Side-chain changes in a minibinder against yeast RPR2

The target was ribonuclease P protein subunit RPR2 from Saccharomyces cerevisiae: MGKKAHGGKMKPEIDENGTLLVPPPRTIANQDHFHRLNYLYQISAYQTRARQKARTDAHTPLARNYIKSMDLISKKTKTSLLPTIKRTICKKCHRLLWTPKKLEITSDGALSVMCGCGTVKRFNIGADPNYRTYSEREGNLLNS

The starting design was this 85-residue minibinder: QTRAERFLEALLFLGPGGSEIFYIQDKYYTSDDYRADLVNMVFIKALLANEEEKENIFRIAEEIIKLLSPENRKEHLEILEELKQ

Structure prediction before any mutation:
């Protein structure tokens, strides 16, 4: 891809459906690994969504095993998961955090997501005006 | 099928670990992009929640949306209104 595309901090555009507007490259390294990871996530998500819609326990052992397998394959093959996907996974019990036990904004400015297993993930939302992500810090993406 | 539901499905089908396709995101990823990702994650929870849970989830989404840039705020407020329908 030899195209001169961007000046500086241009982000990829995403349409209303969440589709990335940048075409994919013609080939993707380790494509089979990514397809396996995608399949495992999708089947777990499908089962979780279907059971939640039916108002039953969404987090079956099978749905969790799909995520566990995905996590193990990702580590073994050194195939990175998208940050957006990683945020939806409980690292301890492998539940999808789409249906958390508790969801709140803490007084110190974090989105707190409690898994059904009791594990809490915290995501700083940057309410502190001095907070900067890694990419925003001097010498990183935005400053380099 | 609502726009929010299509967004969830598109996220799932983009998944896969198309890390190469989305590598640009990591390189040009701002705090505004991070907050937008968190709002989108909360939207997924709202989509899957029962009616009695949705009001709290909407309130949480609104708290994060307030911190977004004007452009992202407008976009995500539109999605929020669709979810409230």
């Amino acid at each position: 891809m030899g195209k001169k595309a961007h000046g500086g901090k241009m982000k990829p555009e995403i349409d209303e459906n969440g589709t990335l507007l940048v075409p994919p490259p013609r080939t993707i390294a380790n494509q089979d690994h990514f397809h396996r990871l995608n399949y495992l996530y999708q089947i777990s998500a499908y089962q979780t969504r279907a059971r939640q819609k039916a108002r039953t326990d969404a987090h079956t052992p099978l749905a969790r095993n799909y995520i566990k397998s995905m996590d193990l394959i990702s580590k073994k093959t050194k195939t990175s998961l998208l940050p957006t996907i990683k945020r939806t996974i409980c690292k301890k019990c492998h539940r999808l955090l789409w249906t958390p036990k508790k969801l709140e904004i803490t007084s110190d400015g974090a989105l707190s997501v409690m898994c059904g297993c009791g594990t809490v993930k915290r995501f700083n939302i940057g309410a502190d005006p001095n907070y900067r992500t890694y990419s925003e810090r001097e010498g990183n993406l935005l400053n380099s | 099928q609502t726009r929010a539901e299509r967004f969830l499905e598109a996220l799932l089908f983009l998944g896969p670990g198309g890390s190469e396709i989305f590598y640009i995101q990591d390189k040009y990823y701002t705090s505004d992009d991070y907050r937008a990702d968190l709002v989108n994650m909360v939207f997924i929870k709202a989509l899957l929640a029962n009616e009695e849970e949705k009001e709290n989830i909407f309130r949480i989404a609104e708290e994060i949306i307030k911190l977004l840039s004007p452009e992202n705020r407008k976009e995500h407020l539109e999605i929020l209104e669709e979810l409230k329908q």

The site centred on a hydrophobic surface formed by target Trp98, Leu103, Ile105, Leu111, Phe123 and Ile125, which the binder covered with its second and third helices. Beside it, target Arg87 paired with binder Asp37, while the binder's first helix and the long loop after it reached target Phe34, Asn38, Gln42 and Arg49. All structures and changes in binding described here were computed, not measured. Each variant was built on the best design so far, which I call the reference, and compared with it.

My read on A10L was no real difference in predicted affinity. Ala10, in the binder's first helix, had rested against target Gly18. The larger leucine found no lasting partner and the binder shifted, bringing its Pro16 against target Leu82 and Ile85, which may have compensated. Alanine stayed.

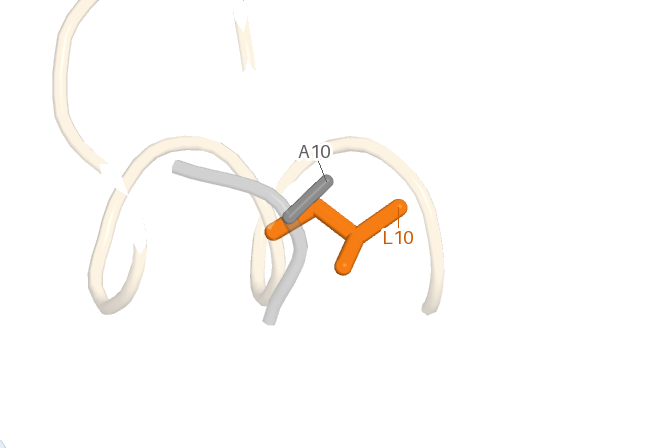
A10L with the old binder overlaid on the new pose, the old side chain gray and the new orange; target residues, blue in other close-ups, are too distant to appear. Only one of the repeated predictions is pictured each time, with dashes for its possible hydrogen bonds; the text counts only contacts that most of the models share.

With R35V in place, the binder was predicted to bind worse. Arg35, in the second helix, had lain against target Ile125 and hydrogen-bonded to its backbone. Valine is short, has no side-chain donor and only grazed that residue, so lost reach is a plausible cause. The change was dropped.

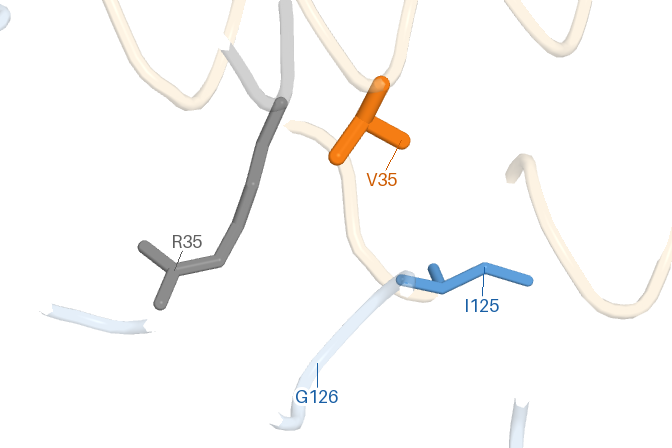
R35V beside target Ile125 and Gly126.

When introduced into this binder, Y29H had no appreciable effect on modelled binding. Tyr29, in the loop, had hydrogen-bonded to target Arg87. Histidine lost that bond but kept the backbone bond to target Ser135, suggesting that the tyrosine hydroxyl was dispensable here. The reference stood.

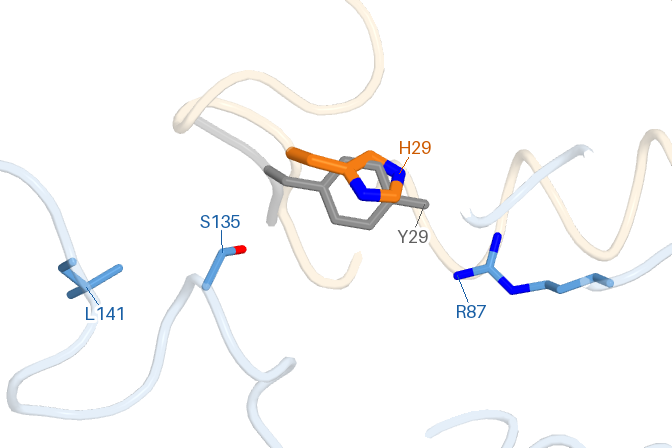
Y29H with target Arg87, Ser135 and Leu141.

F13G came out as a gain in predicted affinity. The loop's Phe13 had leaned on target Gln42, which glycine hardly reached, and in the adjusted pose binder Tyr29 met target Leu142. My inference is that a bulky ring suited this polar spot poorly, or that glycine let the loop settle more comfortably. This variant became the reference.

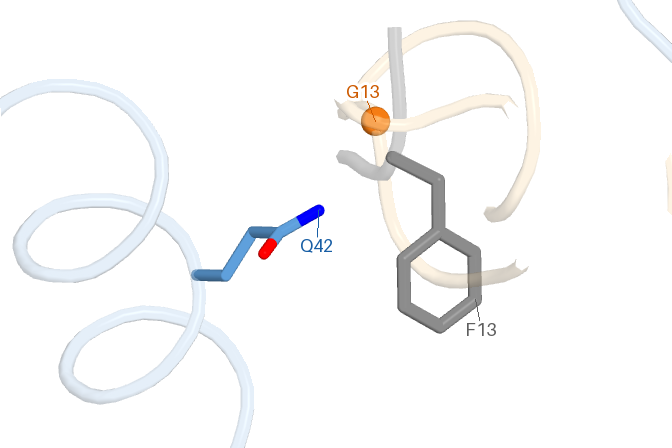
F13G next to target Gln42.

With D32N + E75K, expected binding stayed about the same. Both binder positions had lacked stable contacts. Now Asn32, in the second helix, hydrogen-bonded to target Glu13 and Arg132, and Lys75, in the fourth, met target Pro12. Losses elsewhere, including the backbone bond from binder Ser31 to target Glu136, may have cancelled the benefit. Neither change was kept.

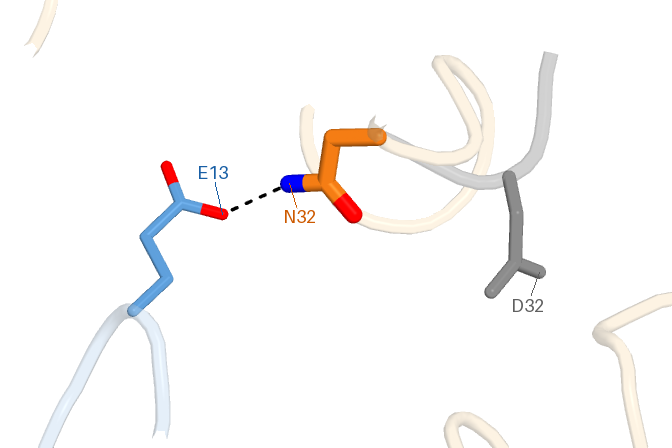
D32N near target Glu13, with the old binder overlaid on the new pose.

Introducing Y23L + Y29L impaired predicted binding, and both loop tyrosines stayed. Binder residue 23 moved from target Pro23, Pro24 and Pro25 to Gln31, Phe34 and His35. Binder residue 29 traded its contacts with target Arg87, Ser135 and Leu142 for a backbone bond to Thr133. Aromatic rings stack well on prolines, so that loss may have mattered, but the two changes were not separated.

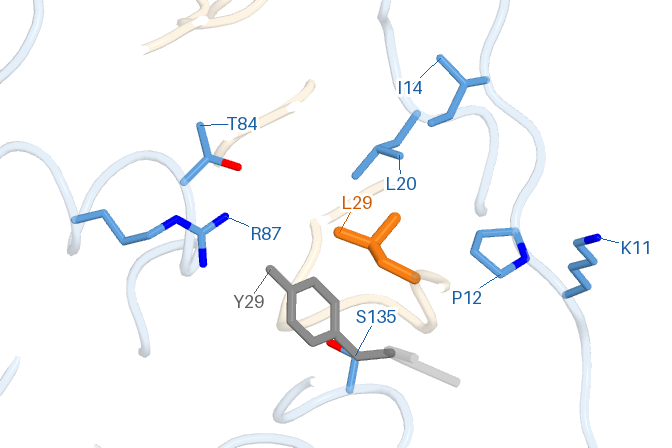
Y29L with nearby target residues including Thr84, Arg87 and Ser135.

I read I21Y + E75Q as a tie in computed affinity. In the loop, Ile21 had touched target Ile85, whereas tyrosine lay along target Leu20, Val22, Pro23 and Pro24 and hydrogen-bonded to the backbone there. Binder residue 75 remained unengaged. Binder Tyr34 meanwhile lost target Tyr131 and Thr133, so this looked like an exchange of contacts, and the reference held.

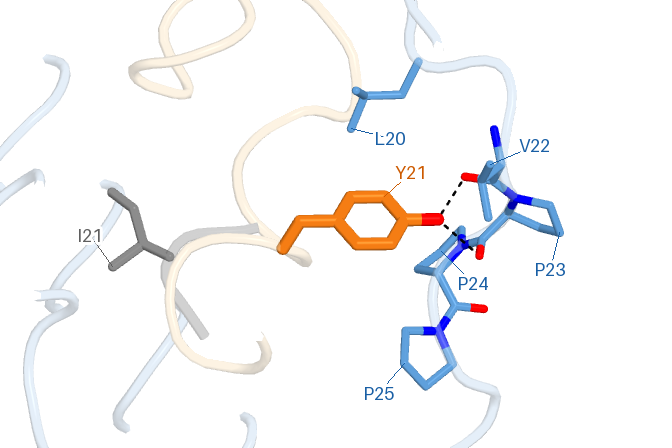
I21Y along target Leu20 and Val22 to Pro25, with the old binder overlaid on the new pose.

Carrying F22P + Y23F, the binder was predicted to bind about as well as before. Proline kept the contact that binder Phe22 had with target Asn38 and added Phe34. Without its hydroxyl, binder residue 23 left the target's run of prolines for Pro12, Leu20 and Leu82. The loop seemed to have several comparable resting places, and the pair was not adopted.

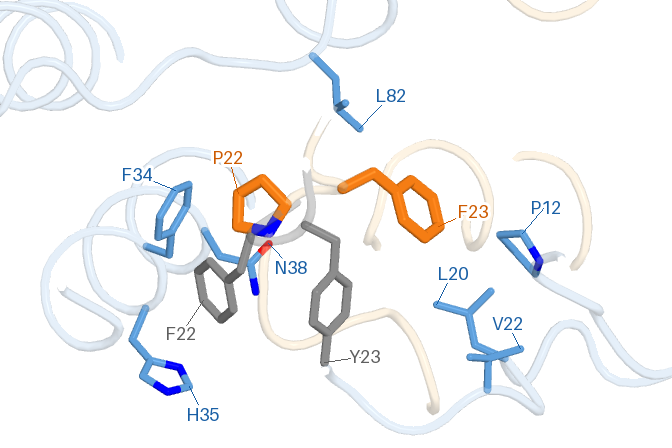
F22P + Y23F among target Pro12, Leu20, Phe34, Asn38 and Leu82.

A10T probably impaired modelled binding, though this call was less certain. Binder Ala10 had fitted against target Ile14 and Gly18, and threonine held neither. Leucine had also lost contact without a penalty, so if the loss was real, the poor fit of a beta-branched residue in a helix may be the better explanation. Alanine was retained.

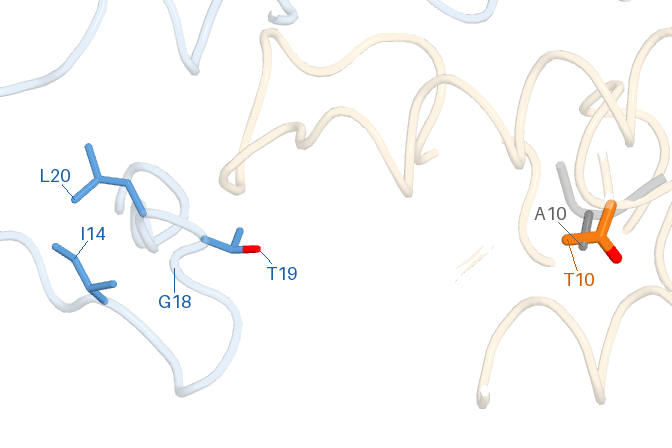
A10T with target Ile14, Gly18, Thr19 and Leu20.

For I60Y + I79W, the prediction was no real difference in affinity. Tyr60, in the binder's third helix, covered the same target residues as isoleucine had, Leu103, Glu104 and Ile105. Position 79, in the fourth helix, had no persistent contact before or after. The larger rings found no new partners and were left out.

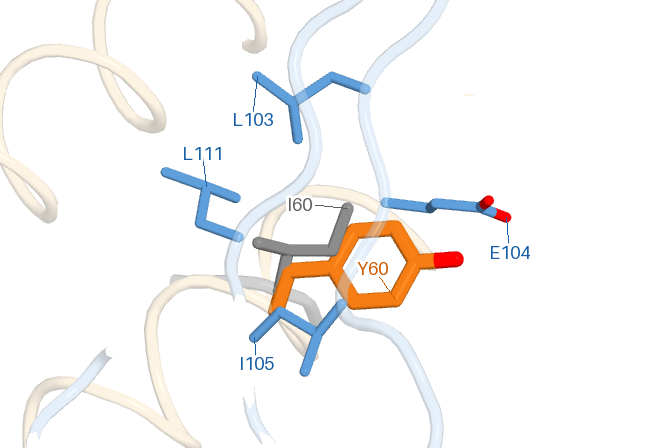
I60Y against target Leu103, Glu104, Ile105 and Leu111.

With E75D + I79Y in place, computed binding was worse, and the pair was discarded. Neither fourth-helix position held the target before or after, so direct contacts do not explain this. The pose did move, separating binder Phe22 from target Asn38 and loosening binder Arg35 from target Ile125, which hints at an indirect effect.

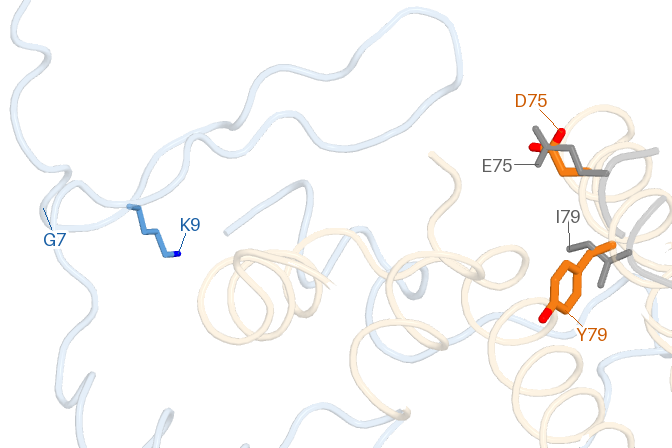
E75D + I79Y with target Gly7 and Lys9.

Introduced together, S19L + K45M improved predicted binding. Lys45, in the second helix, had lain against target Pro100 and Leu103, and methionine kept both while adding Trp98 and Val113. A flexible, uncharged side chain should suit that greasy pocket, where lysine's charge would be costly to bury. In the loop, Ser19 had only brushed target Asn38, and leucine had no regular partner. The contacts point toward Met45, but neither change was tested alone. Both entered the reference.

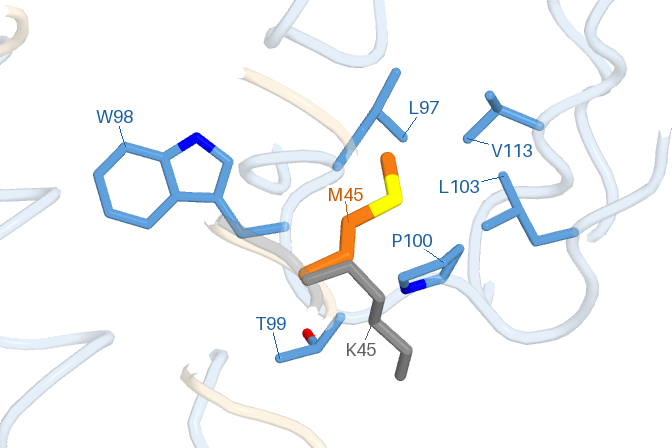
K45M among target Leu97, Trp98, Thr99, Pro100, Leu103 and Val113.

My read on L12M + D26V was essentially unchanged predicted affinity. In the first helix, Leu12 had touched target Trp98, and methionine reached Tyr41 and Thr88 as well. Val26 gave a previously unengaged loop position a contact with target Leu82. However, the binder's third helix lost contacts with target Ile105 and Ile125, possibly offsetting these. The reference stayed as it was.

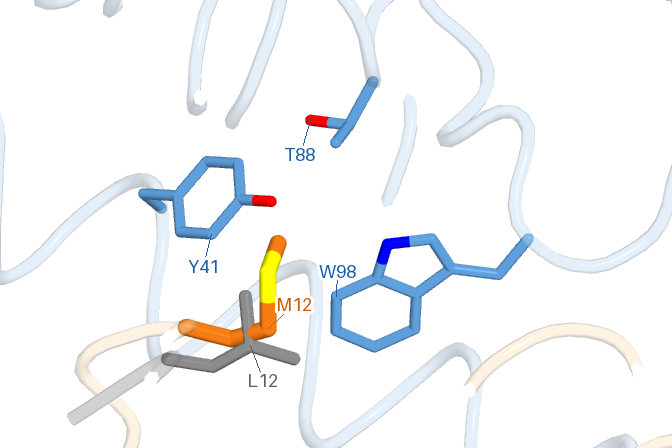
L12M with target Tyr41, Thr88 and Trp98.

With F22Y alone, the binder was expected to bind about the same. Binder Phe22 sat against target Leu82 in this reference, and the more polar tyrosine only skimmed it, with no hydrogen bond to the target from its hydroxyl. Binder Tyr23 also slipped off target Pro25. This variant did not replace the reference.

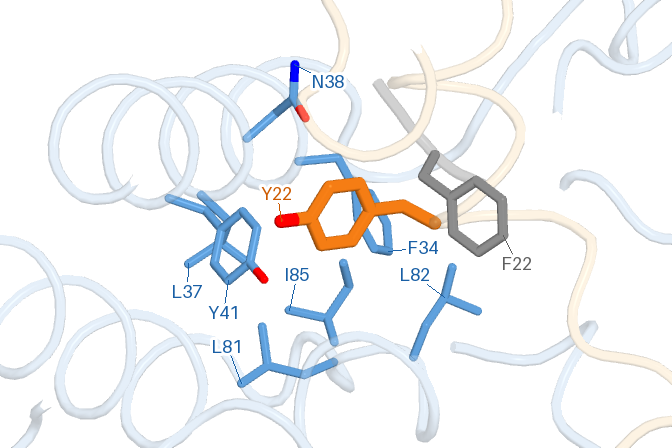
F22Y near target Phe34, Asn38, Tyr41 and Leu82, with the old binder overlaid on the new pose.

Putting in Y23L + Y34N had little effect on modelled binding. Binder Leu23 kept target Pro24 and exchanged Pro25 for Ile28 and Phe34. In the second helix, Tyr34 had rested on target Arg87, Tyr131 and Thr133. Asparagine instead hydrogen-bonded to Arg87 and Tyr131 and preserved the bond to the target's Asn124 backbone, so polar contacts apparently stood in for the ring. The pair was not carried forward.

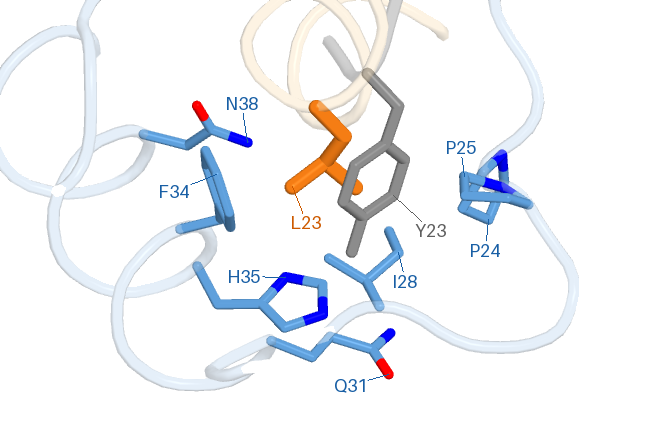
Y23L with target Pro24, Pro25, Ile28 and Phe34.

K27R + Y34Q read as no real difference in computed affinity. Lys27 in the loop had been free of the target, and arginine only grazed target His6, Thr19 and Leu20. Binder Gln34 gave up the ring's packing but still bonded to the backbone of target Asn124, which may be that position's main job. The reference was retained.

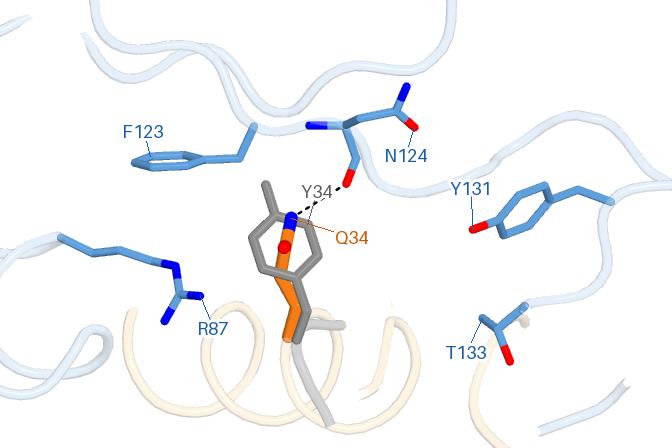
Y34Q with target Arg87, Phe123, Asn124, Tyr131 and Thr133.

With A10N in place, predicted binding was about level. Binder Ala10 had no lasting target contact in this reference and asparagine made none, which fits a position at the edge of the interface. Contacts elsewhere were reshuffled, and alanine stayed.

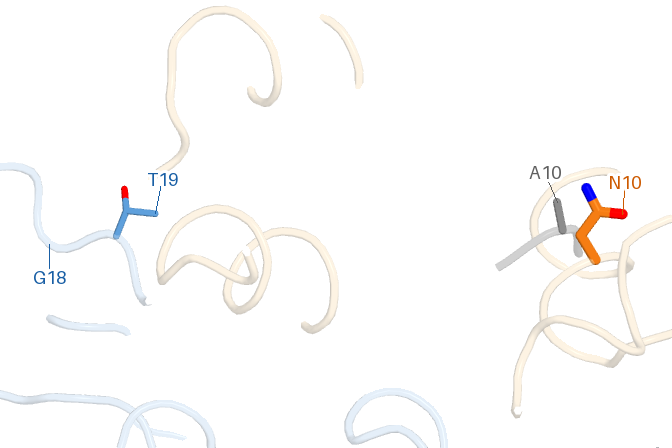
A10N beside target Gly18 and Thr19.

When combined, L12M + F22Y improved predicted binding. Binder Met12 held target Trp98 as leucine had, while Tyr22 kept target Leu82 and added Pro25 and Phe34, both good partners for an aromatic ring. Binder Leu14 also gained target Ala45 and Tyr46. F22Y alone had been neutral, as had L12M alongside D26V, so I infer that the two cooperated in seating the loop. This became the reference.

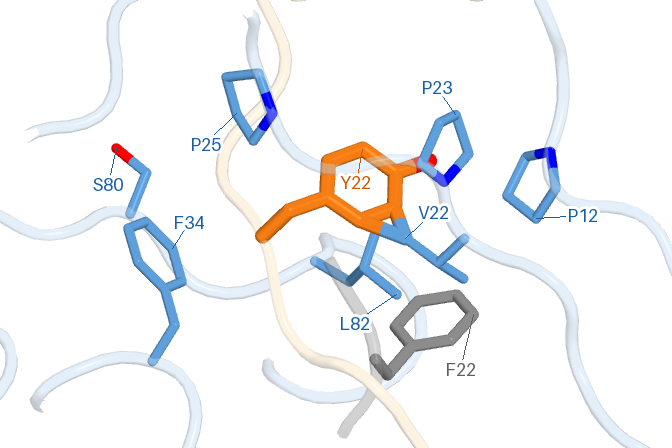
F22Y among target Pro25, Phe34 and Leu82, with the old binder overlaid on the new pose.

My read on L14V + D26L was a loss in predicted affinity. The loop's Leu14 had spanned target Ala45, Tyr46 and Arg49, and the shorter valine held none of them. Binder Leu26 settled on target Leu82 and Leu141, where aspartate had only brushed Pro83 and Ser135. Yet the shifted binder lost its Glu9 salt bridge to target Arg49 and its Met12 contact with target Trp98. Those losses plausibly outweighed the gains, though neither change can be blamed alone. Both were dropped.

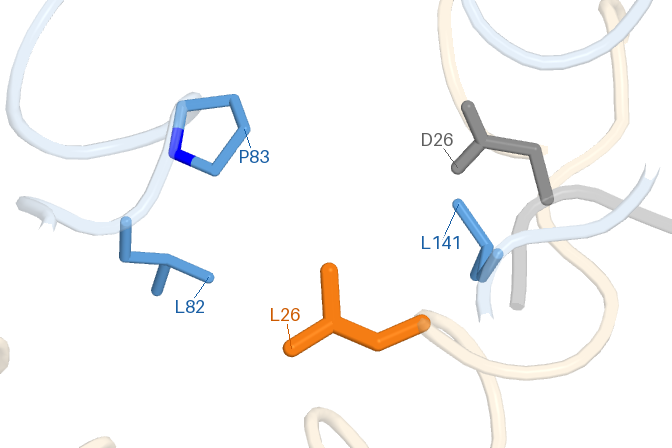
D26L with target Leu82, Pro83 and Leu141, with the old binder overlaid on the new pose.

The best design overall carried L12M + F13G + S19L + F22Y + K45M. It was predicted to bind far better than the start, and its interface was modelled with confidence. Its sequence was: QTRAERFLEALMGLGPGGLEIYYIQDKYYTSDDYRADLVNMVFIMALLANEEEKENIFRIAEEIIKLLSPENRKEHLEILEELKQ

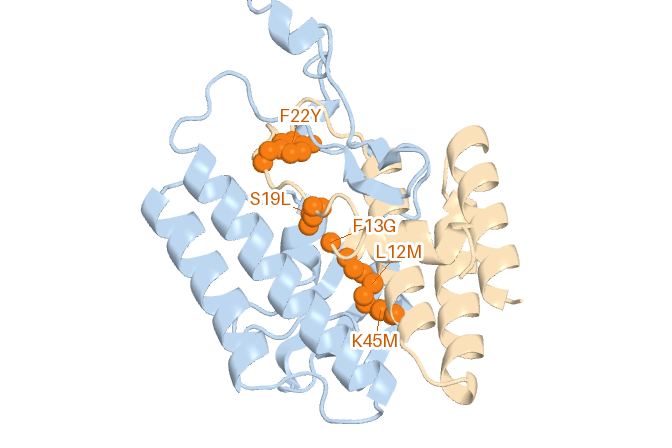
The whole final complex, with the target pale blue, the binder pale orange and the side chains that differ from the start as orange spheres.

For this target, the predictions favored a hydrophobic binder face. Binder Leu38, Met41 and Val42 covered the area around target Leu111 and Phe123, while binder Ile57, Ile60, Ile64 and Leu67 ran along target Leu103, Ile105 and Ile125. Binder Met12, Ile44, Met45 and Leu48 surrounded target Trp98 with uncharged side chains. Around that face, the models retained acids at binder positions 9 and 37 for target Arg49 and Arg87, although these, like much of the hydrophobic face, were never varied. Position 34 accepted several side chains able to hydrogen-bond to the target's Asn124 backbone, and position 35 did better with long arginine than with valine.

In the binder's loop, the predictions favored glycine at 13, leucine at 14, and tyrosine at 22 when paired with Met12. They argued against replacing both Tyr23 and Tyr29 with leucine, against L14V + D26L and E75D + I79Y, and more tentatively against threonine at 10. Extra bulk or new contacts at the rim generally brought no predicted benefit when established contacts were given up in exchange.